Interviewer: The target is ejaculatory bulb-specific protein 3-like from Agrilus: MANSTWVSFCIFFAVLTTIFAQHDIIARLQSINLDEVVNNDRLFNNFYKCLTDEGRCSKDAKSVKNLTIEIVKTKCSQCTDDEKSLIKKSLDLVKKRRPEQFKILSVKYDPEDVLDELKK

The starting nanobody, numbered sequentially along its chain, is: QVQLQESGGGLVQAGGSLRLSCAASGSISSIYLMGWYRQAPGKEREFVAAINSRGKIEYADSVKGRFTISRDNAKNTVYLQMNSLKPEDTAVYYCAVDLNEYIFHYYWGQGTQVTVSS

Modelled complex:
């Protein structure tokens, strides 16, 4: 029990930093013009190659990749209603404009259809 | 440290069938994602089908209804049953696997040629 206080502090700090990191990433996602990205073949291909580990990641693409992983892992348990709405809108845009690539990303990143459940 | 061995390619008449197999070996505790891609001469590699360890499957629209992907986890093997083959299906078919759902990193096979004659 000598390390109980330190373990509790580390767990609390880890939870707090995870919450702030997730919200920061989602807020930065709002600053990304996803409509421009998905409608520009060169921009989208660069994003897609990052997400499929076939190319270097821009700062924005790496942020989206990490956010997707964390949202799926936590099942969006820390997401606000506004964040869920933004995520859903973003997913619908990609699915509509890039349906083939969306299939690949979905089978890789969303094995339990966590992100599809946000559509409801 | 992961090795992929494709088999089952060859020459087949239009309307025919082929079954591709890809066995993964090496230092493997589990395989998350298994898939097939193809590349025709002068074209970029394109997605064909994928299946993950939770049973989720996706197909390219151009092959949906004609191709069937499956996996045997005990043998670390993925299969692609290709029916109603068309000359447009002519390509080198590559097996791809990803061991970890948190690190998106494909291991690629060397490919197997599929040629569909008219």
């Amino acid at each position: 029990m000598a390390n109980s206080t330190w373990v509790s502090f580390c767990i609390f700090f880890a939870v707090l930093t995870t919450i702030f990191a997730q919200h920061d990433i989602i807020a930065r996602l709002q600053s990304i013009n996803l409509d421009e990205v998905v409608n520009n073949d060169r921009l989208f291909n660069n994003f897609y190659k990052c997400l499929t580990d076939e190319g270097r990641c821009s700062k924005d693409a790496k942020s989206v990749k990490n956010l997707t992983i964390e949202i799926v892992k936590t099942k969006c348990s820390q997401c606000t209603d506004d964040e869920k709405s933004l995520i859903k809108k973003s997913l619908d845009l990609v699915k509509k404009r890039r349906p083939e690539q969306f299939k690949i990303l979905s089978v890789k990143y969303d094995p339990e259809d966590v992100l599809d459940e946000l559509k409801k | 440290q992961v090795q992929l061995q494709e088999s089952g390619g060859g020459l087949v008449q239009a309307g025919g069938s082929l079954r591709l197999s890809c066995a993964a070996s090496g230092s493997i505790s589990s395989i998350y994602l298994m898939g097939w891609y193809r590349q025709a001469p002068g074209k970029e590699r394109e997605f064909v089908a994928a299946i993950n360890s939770r049973g989720k499957i996706e197909y390219a629209d151009s092959v949906k209804g004609r191709f069937t992907i499956s996996r045997d986890n005990a043998k670390n093997t993925v299969y692609l049953q290709m029916n109603s083959l068309k000359p447009e299906d002519t390509a080198v078919y590559y097996c791809a696997v990803d061991l970890n759902e948190y690190i998106f990193h494909y291991y690629w096979g060397q490919g197997t040629q599929v040629t569909v004659s008219s």

Designer: All structures and effects of sequence changes here come from computational prediction, not measurement.

Interviewer: What happens when the binder's arginine 54 goes to alanine and asparagine 100 to glutamate?

Designer: The mutant ranks higher and becomes the template. In CDR2, Ala54 stays against target Pro111 but gives up arginine's salt bridge to Glu112. In CDR3, position 100 keeps its backbone hydrogen bond to target Lys108. Elsewhere, binder Lys56 gains packing against target Asp113, and binder Phe104 a backbone hydrogen bond to target Asp53. Neither swap can be credited alone.

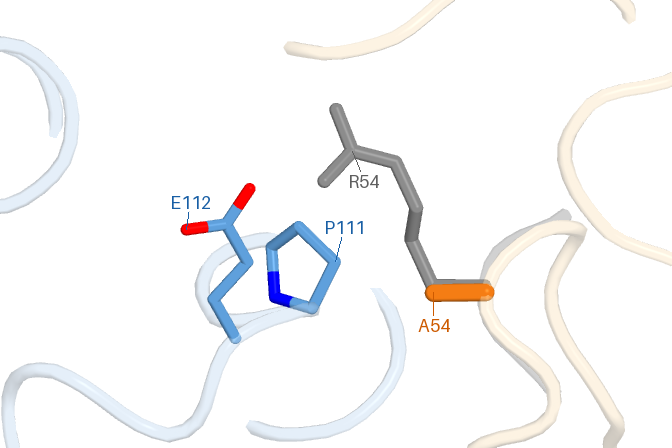
Arginine 54 to alanine beside target Pro111 and Glu112, with the old side chain gray, the new one orange and target residues blue. In every panel, a dashed line is a polar contact in that particular model; some don't hold up in repeat predictions, and the text doesn't count them.

Interviewer: And tyrosine 102 to phenylalanine, in CDR3?

Designer: That is predicted to weaken binding greatly. Tyr102 rests against target Ile69 and Lys73, whereas the mutant cannot be placed reliably. Only a hydroxyl is removed, and the contacts don't explain so large an effect.

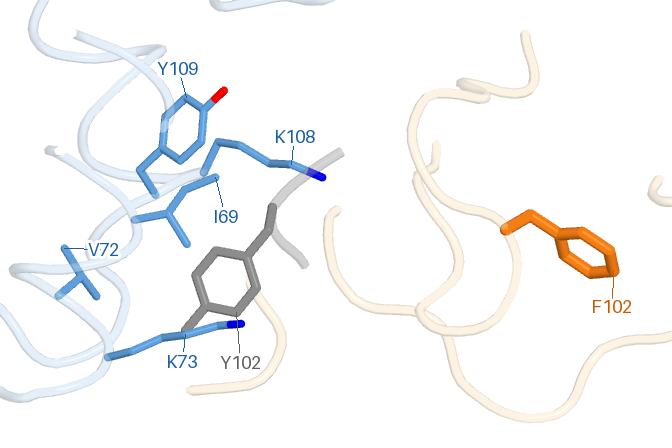
Tyrosine 102 to phenylalanine, overlaid on the template's pose, near target Ile69, Val72 and Lys73.

Interviewer: What about alanine 54 to glycine with isoleucine 103 to proline?

Designer: The pair ranks far lower, with no dependable pose. In the template, Ala54 touches target Pro111, while Ile103 in CDR3 meets target Asp53 and hydrogen-bonds through its backbone to Lys108. Glycine loosens a backbone, and proline restricts it and removes its amide hydrogen, so either could be responsible.

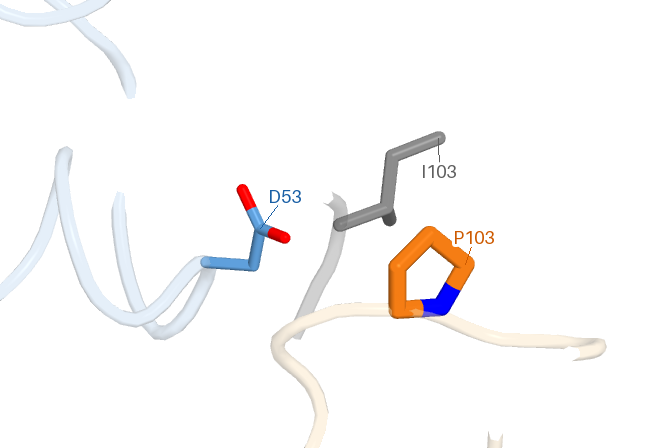
Isoleucine 103 to proline beside target Asp53.

Interviewer: Suppose alanine 54 goes to tyrosine.

Designer: The modelled interaction gets stronger, and this is the new template. Alanine reaches only target Pro111, while tyrosine lies against both Pro111 and Glu112. Aromatic rings often pack well on proline, and the broader contact probably explains the gain.

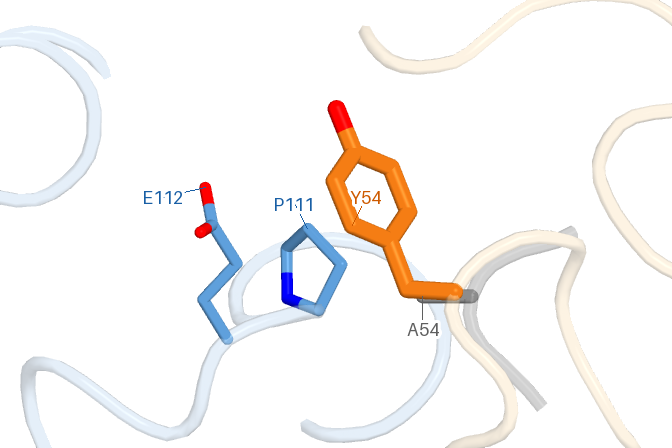
Alanine 54 to tyrosine beside target Pro111 and Glu112.

Interviewer: How does phenylalanine 104 to aspartate fare?

Designer: The predicted effect is strongly negative. This CDR3 ring nestles among target Leu51, Thr52, Asp53, Lys108 and Tyr109, and its backbone bonds to Asp53. With aspartate, no convincing complex emerges. It likely sacrifices that packing while bringing a negative charge close to Asp53.

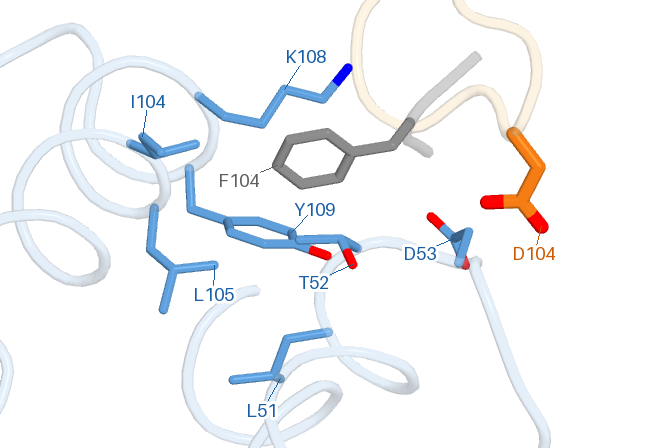
Phenylalanine 104 to aspartate, overlaid on the template's pose, among target Leu51, Thr52, Asp53, Lys108 and Tyr109.

Interviewer: And phenylalanine 104 to leucine?

Designer: It too ranks far lower. The pose shifts, leaving leucine against target Ile69 and Tyr109, without the ring's contacts to Leu51 through Asp53. Binder Ala50 and Asn52 stop packing against target Val107, and binder Asp98 and Glu101 approach like charges on target Asp53 and Glu112. Being hydrophobic seems insufficient here without the ring's size and shape.

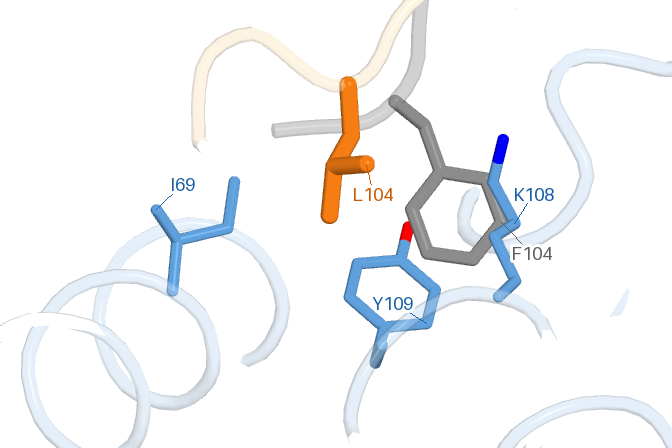
Phenylalanine 104 to leucine, with the old binder overlaid on the new pose, near target Ile69, Lys108 and Tyr109.

Interviewer: What comes of glutamate 58 to aspartate plus tyrosine 102 to glutamate?

Designer: The modelled interaction gets much weaker, and the binder's placement becomes uncertain. Glu58 in CDR2 lies along target Lys103 and Val107, which a shorter side chain might not reach. Glu102 would put a charge where a ring covers target Ile69. The two effects can't be separated.

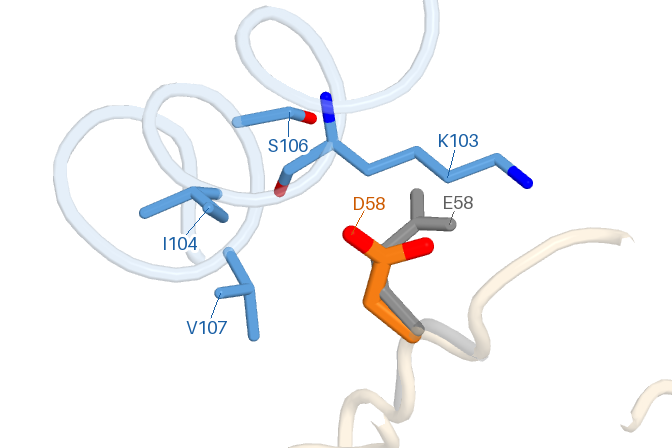
Glutamate 58 to aspartate, overlaid on the template's pose, near target Lys103 and Val107.

Interviewer: What does tyrosine 102 to phenylalanine do on the current template?

Designer: It ranks about the same, so Tyr102 stays. Phenylalanine keeps the contacts with target Ile69 and Lys73 and adds Val72. This mutant differs from the earlier Phe102 mutant only in having Tyr54 for Ala54, so perhaps the extra CDR2 packing makes the design more tolerant.

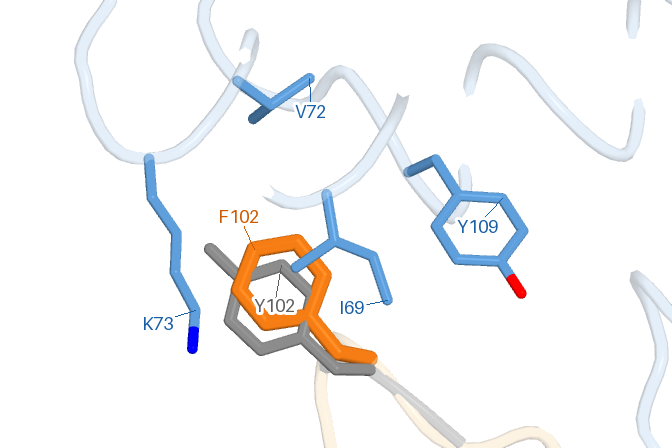
Tyrosine 102 to phenylalanine near target Ile69, Val72, Lys73 and Tyr109.

Interviewer: And tyrosine 54 to glycine?

Designer: Predicted binding weakens sharply. The ring that covers target Pro111 and Glu112 is gone, and no reliable pose remains. Since little alanine supports a pose, glycine's flexibility may matter too. It also shows that Gly54 can unsettle the complex without Pro103.

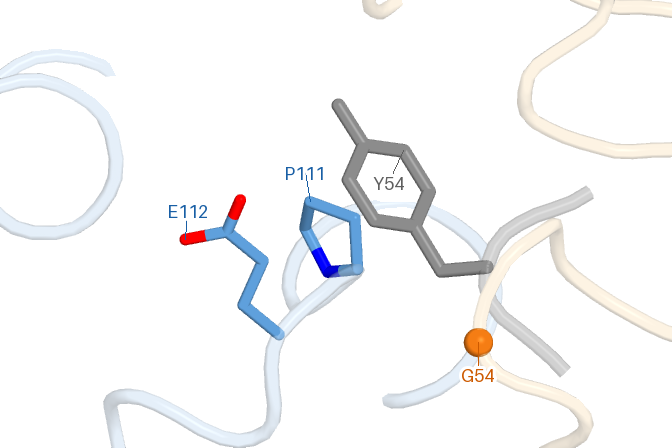
Tyrosine 54 to glycine beside target Pro111 and Glu112.

Interviewer: How about tyrosine 59 to asparagine, in CDR2?

Designer: The predicted effect is neutral, and the template stands. Both residues hydrogen-bond to target Lys103 through their backbone, which probably explains why the side chain matters little.

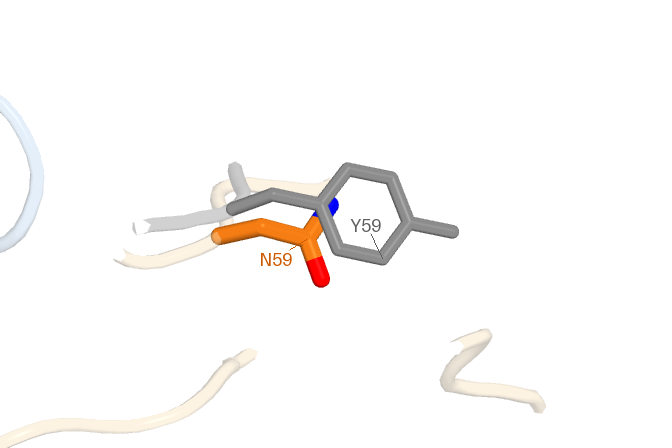
Tyrosine 59 to asparagine, with no target residue close enough to be drawn.

Interviewer: What about leucine 33 to methionine with aspartate 98 to glycine?

Designer: This mutant ranks much lower and has no trustworthy pose. Leu33 in CDR1 sits against target Val107 and Lys108, and Asp98 in CDR3 forms a salt bridge with that lysine. Glycine removes the charge, while methionine reshapes the packing surface. Either or both could be at fault.

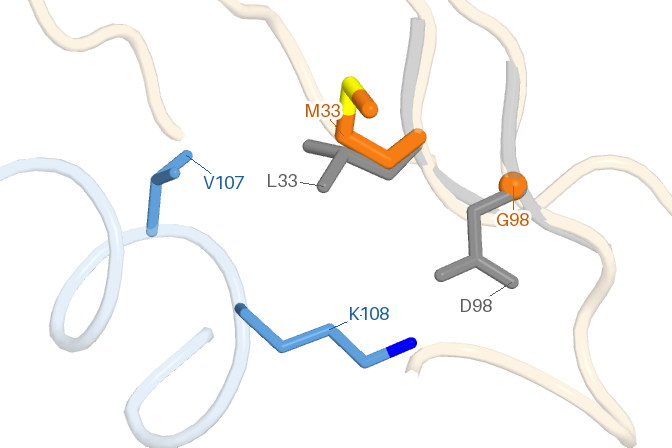
Leucine 33 to methionine and aspartate 98 to glycine, overlaid on the template's pose, near target Val107 and Lys108.

Interviewer: And lysine 56 to leucine?

Designer: There is a large negative predicted effect. From CDR2, Lys56 hydrogen-bonds to target Ser106 and the backbones of Ser106 and Asp110, forms a salt bridge with Asp113, and lies against Val107 and Pro111. The leucine mutant finds no clear placement, plausibly because it lacks the charged tip for those polar bonds.

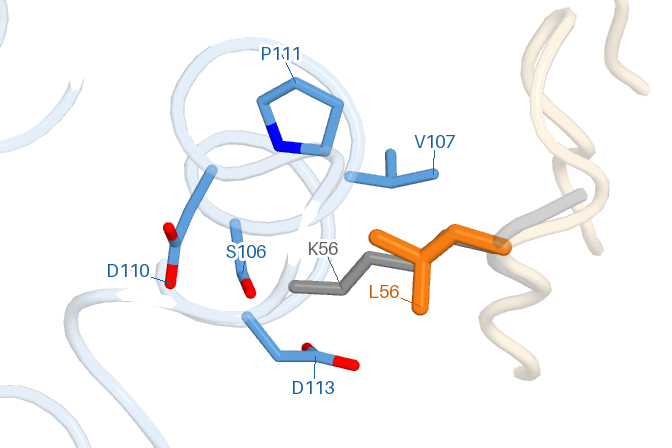
Lysine 56 to leucine, overlaid on the template's pose, near target Ser106, Asp110 and Asp113.

Interviewer: What happens with glutamate 101 to glutamine, in CDR3?

Designer: It is predicted to strengthen binding, so it joins the template. Glutamate only grazes target Lys108. Glutamine hydrogen-bonds to the backbone of target Tyr109 and rests against Pro111, while binder Phe104 picks up target Leu105. The likely reason is that an amide can donate a hydrogen bond to a backbone carbonyl, which a carboxylate cannot.

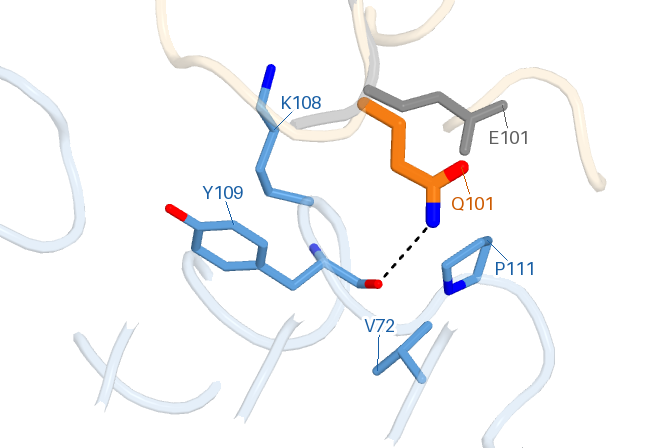
Glutamate 101 to glutamine near target Lys108, Tyr109 and Pro111.

Interviewer: And glutamine 101 to asparagine?

Designer: That ranks lower. Asparagine merely brushes target Lys108, Tyr109 and Pro111, losing the hydrogen bond, and binder Phe104 loses its contact with target Leu105. With the same amide on a chain one carbon shorter, reach appears to be the problem.

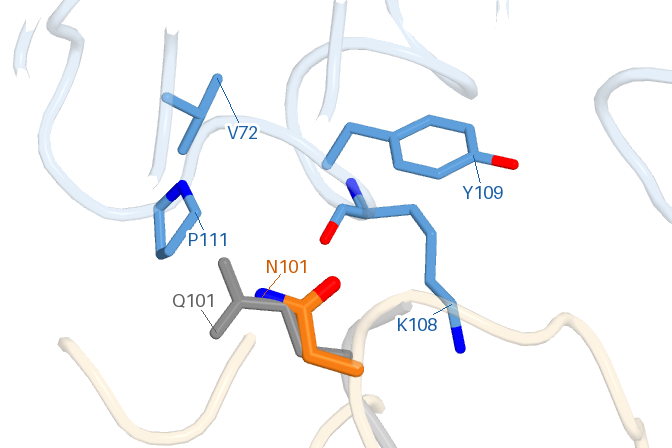
Glutamine 101 to asparagine near target Lys108, Tyr109 and Pro111.

Interviewer: How does tyrosine 32 to valine fare, in CDR1?

Designer: The modelled interaction gets weaker. Tyr32 hydrogen-bonds to the backbone of target Lys108 and leans on Lys108 and Pro111, whereas valine, probably too short, makes no lasting contact. Binder Gln101 also moves its hydrogen bond from the backbone of target Tyr109 to that of Lys108. New packing by binder Asn52 and Phe104 doesn't make up the difference.

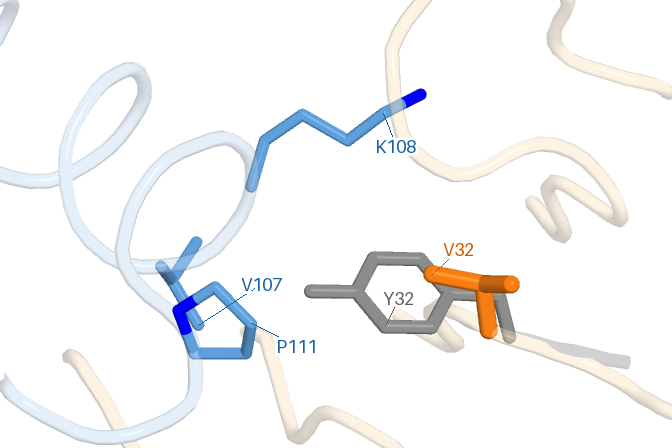
Tyrosine 32 to valine near target Val107, Lys108 and Pro111.

Interviewer: And glutamate 100 to lysine?

Designer: The ranking is essentially unchanged, so Glu100 stays. The hydrogen bond to target Lys108 survives the charge reversal, as expected for a contact made by the binder's backbone.

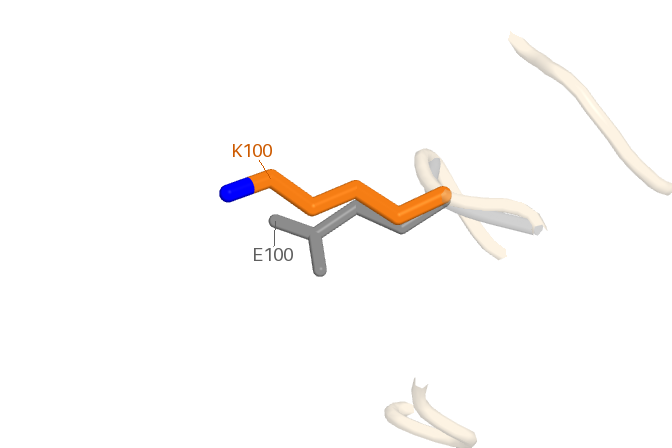
Glutamate 100 to lysine, with no target residue close enough to be drawn.

Interviewer: Which design is best overall?

Designer: The one carrying arginine 54 to tyrosine, asparagine 100 to glutamate and glutamate 101 to glutamine. It ranks far higher than the start, and its interface is predicted with confidence. Its sequence is: QVQLQESGGGLVQAGGSLRLSCAASGSISSIYLMGWYRQAPGKEREFVAAINSYGKIEYADSVKGRFTISRDNAKNTVYLQMNSLKPEDTAVYYCAVDLEQYIFHYYWGQGTQVTVSS

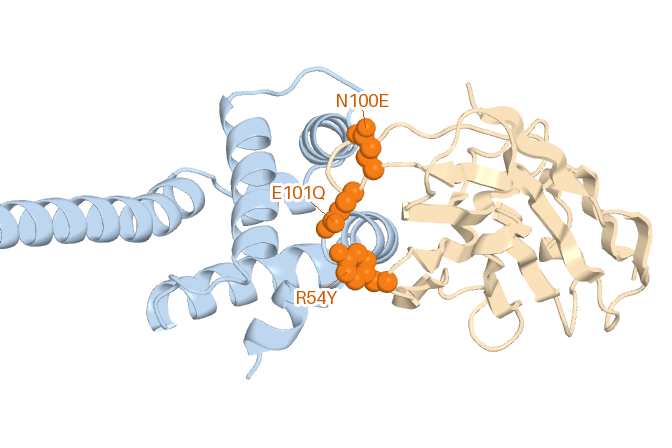
The whole final complex, with the target pale blue, the binder pale orange and side chains that differ from the start as orange spheres.

Interviewer: So what does this target want from a binder?

Designer: The predictions favor a close fit along target Lys103 to Asp113, including hydrogen bonds to its backbone. On the binder, that means tyrosine at 32, a long amide at 101, a ring at 54 over target Pro111, and lysine at 56 facing target Asp113. Phe104 supplies aromatic packing between that stretch and target Leu51 to Asp53, and a ring at 102 covers target Ile69 and Lys73, with tyrosine the safer choice across templates.

Binder Leu33, Glu58, Asp98 and Ile103 look worth keeping, though the evidence comes only from paired swaps. Positions 59 and 100 bond through their backbones and tolerate the replacements tried. The predictions disfavor glycine at 54, leucine at 56, leucine or aspartate at 104, and shorter side chains such as valine at 32 or asparagine at 101.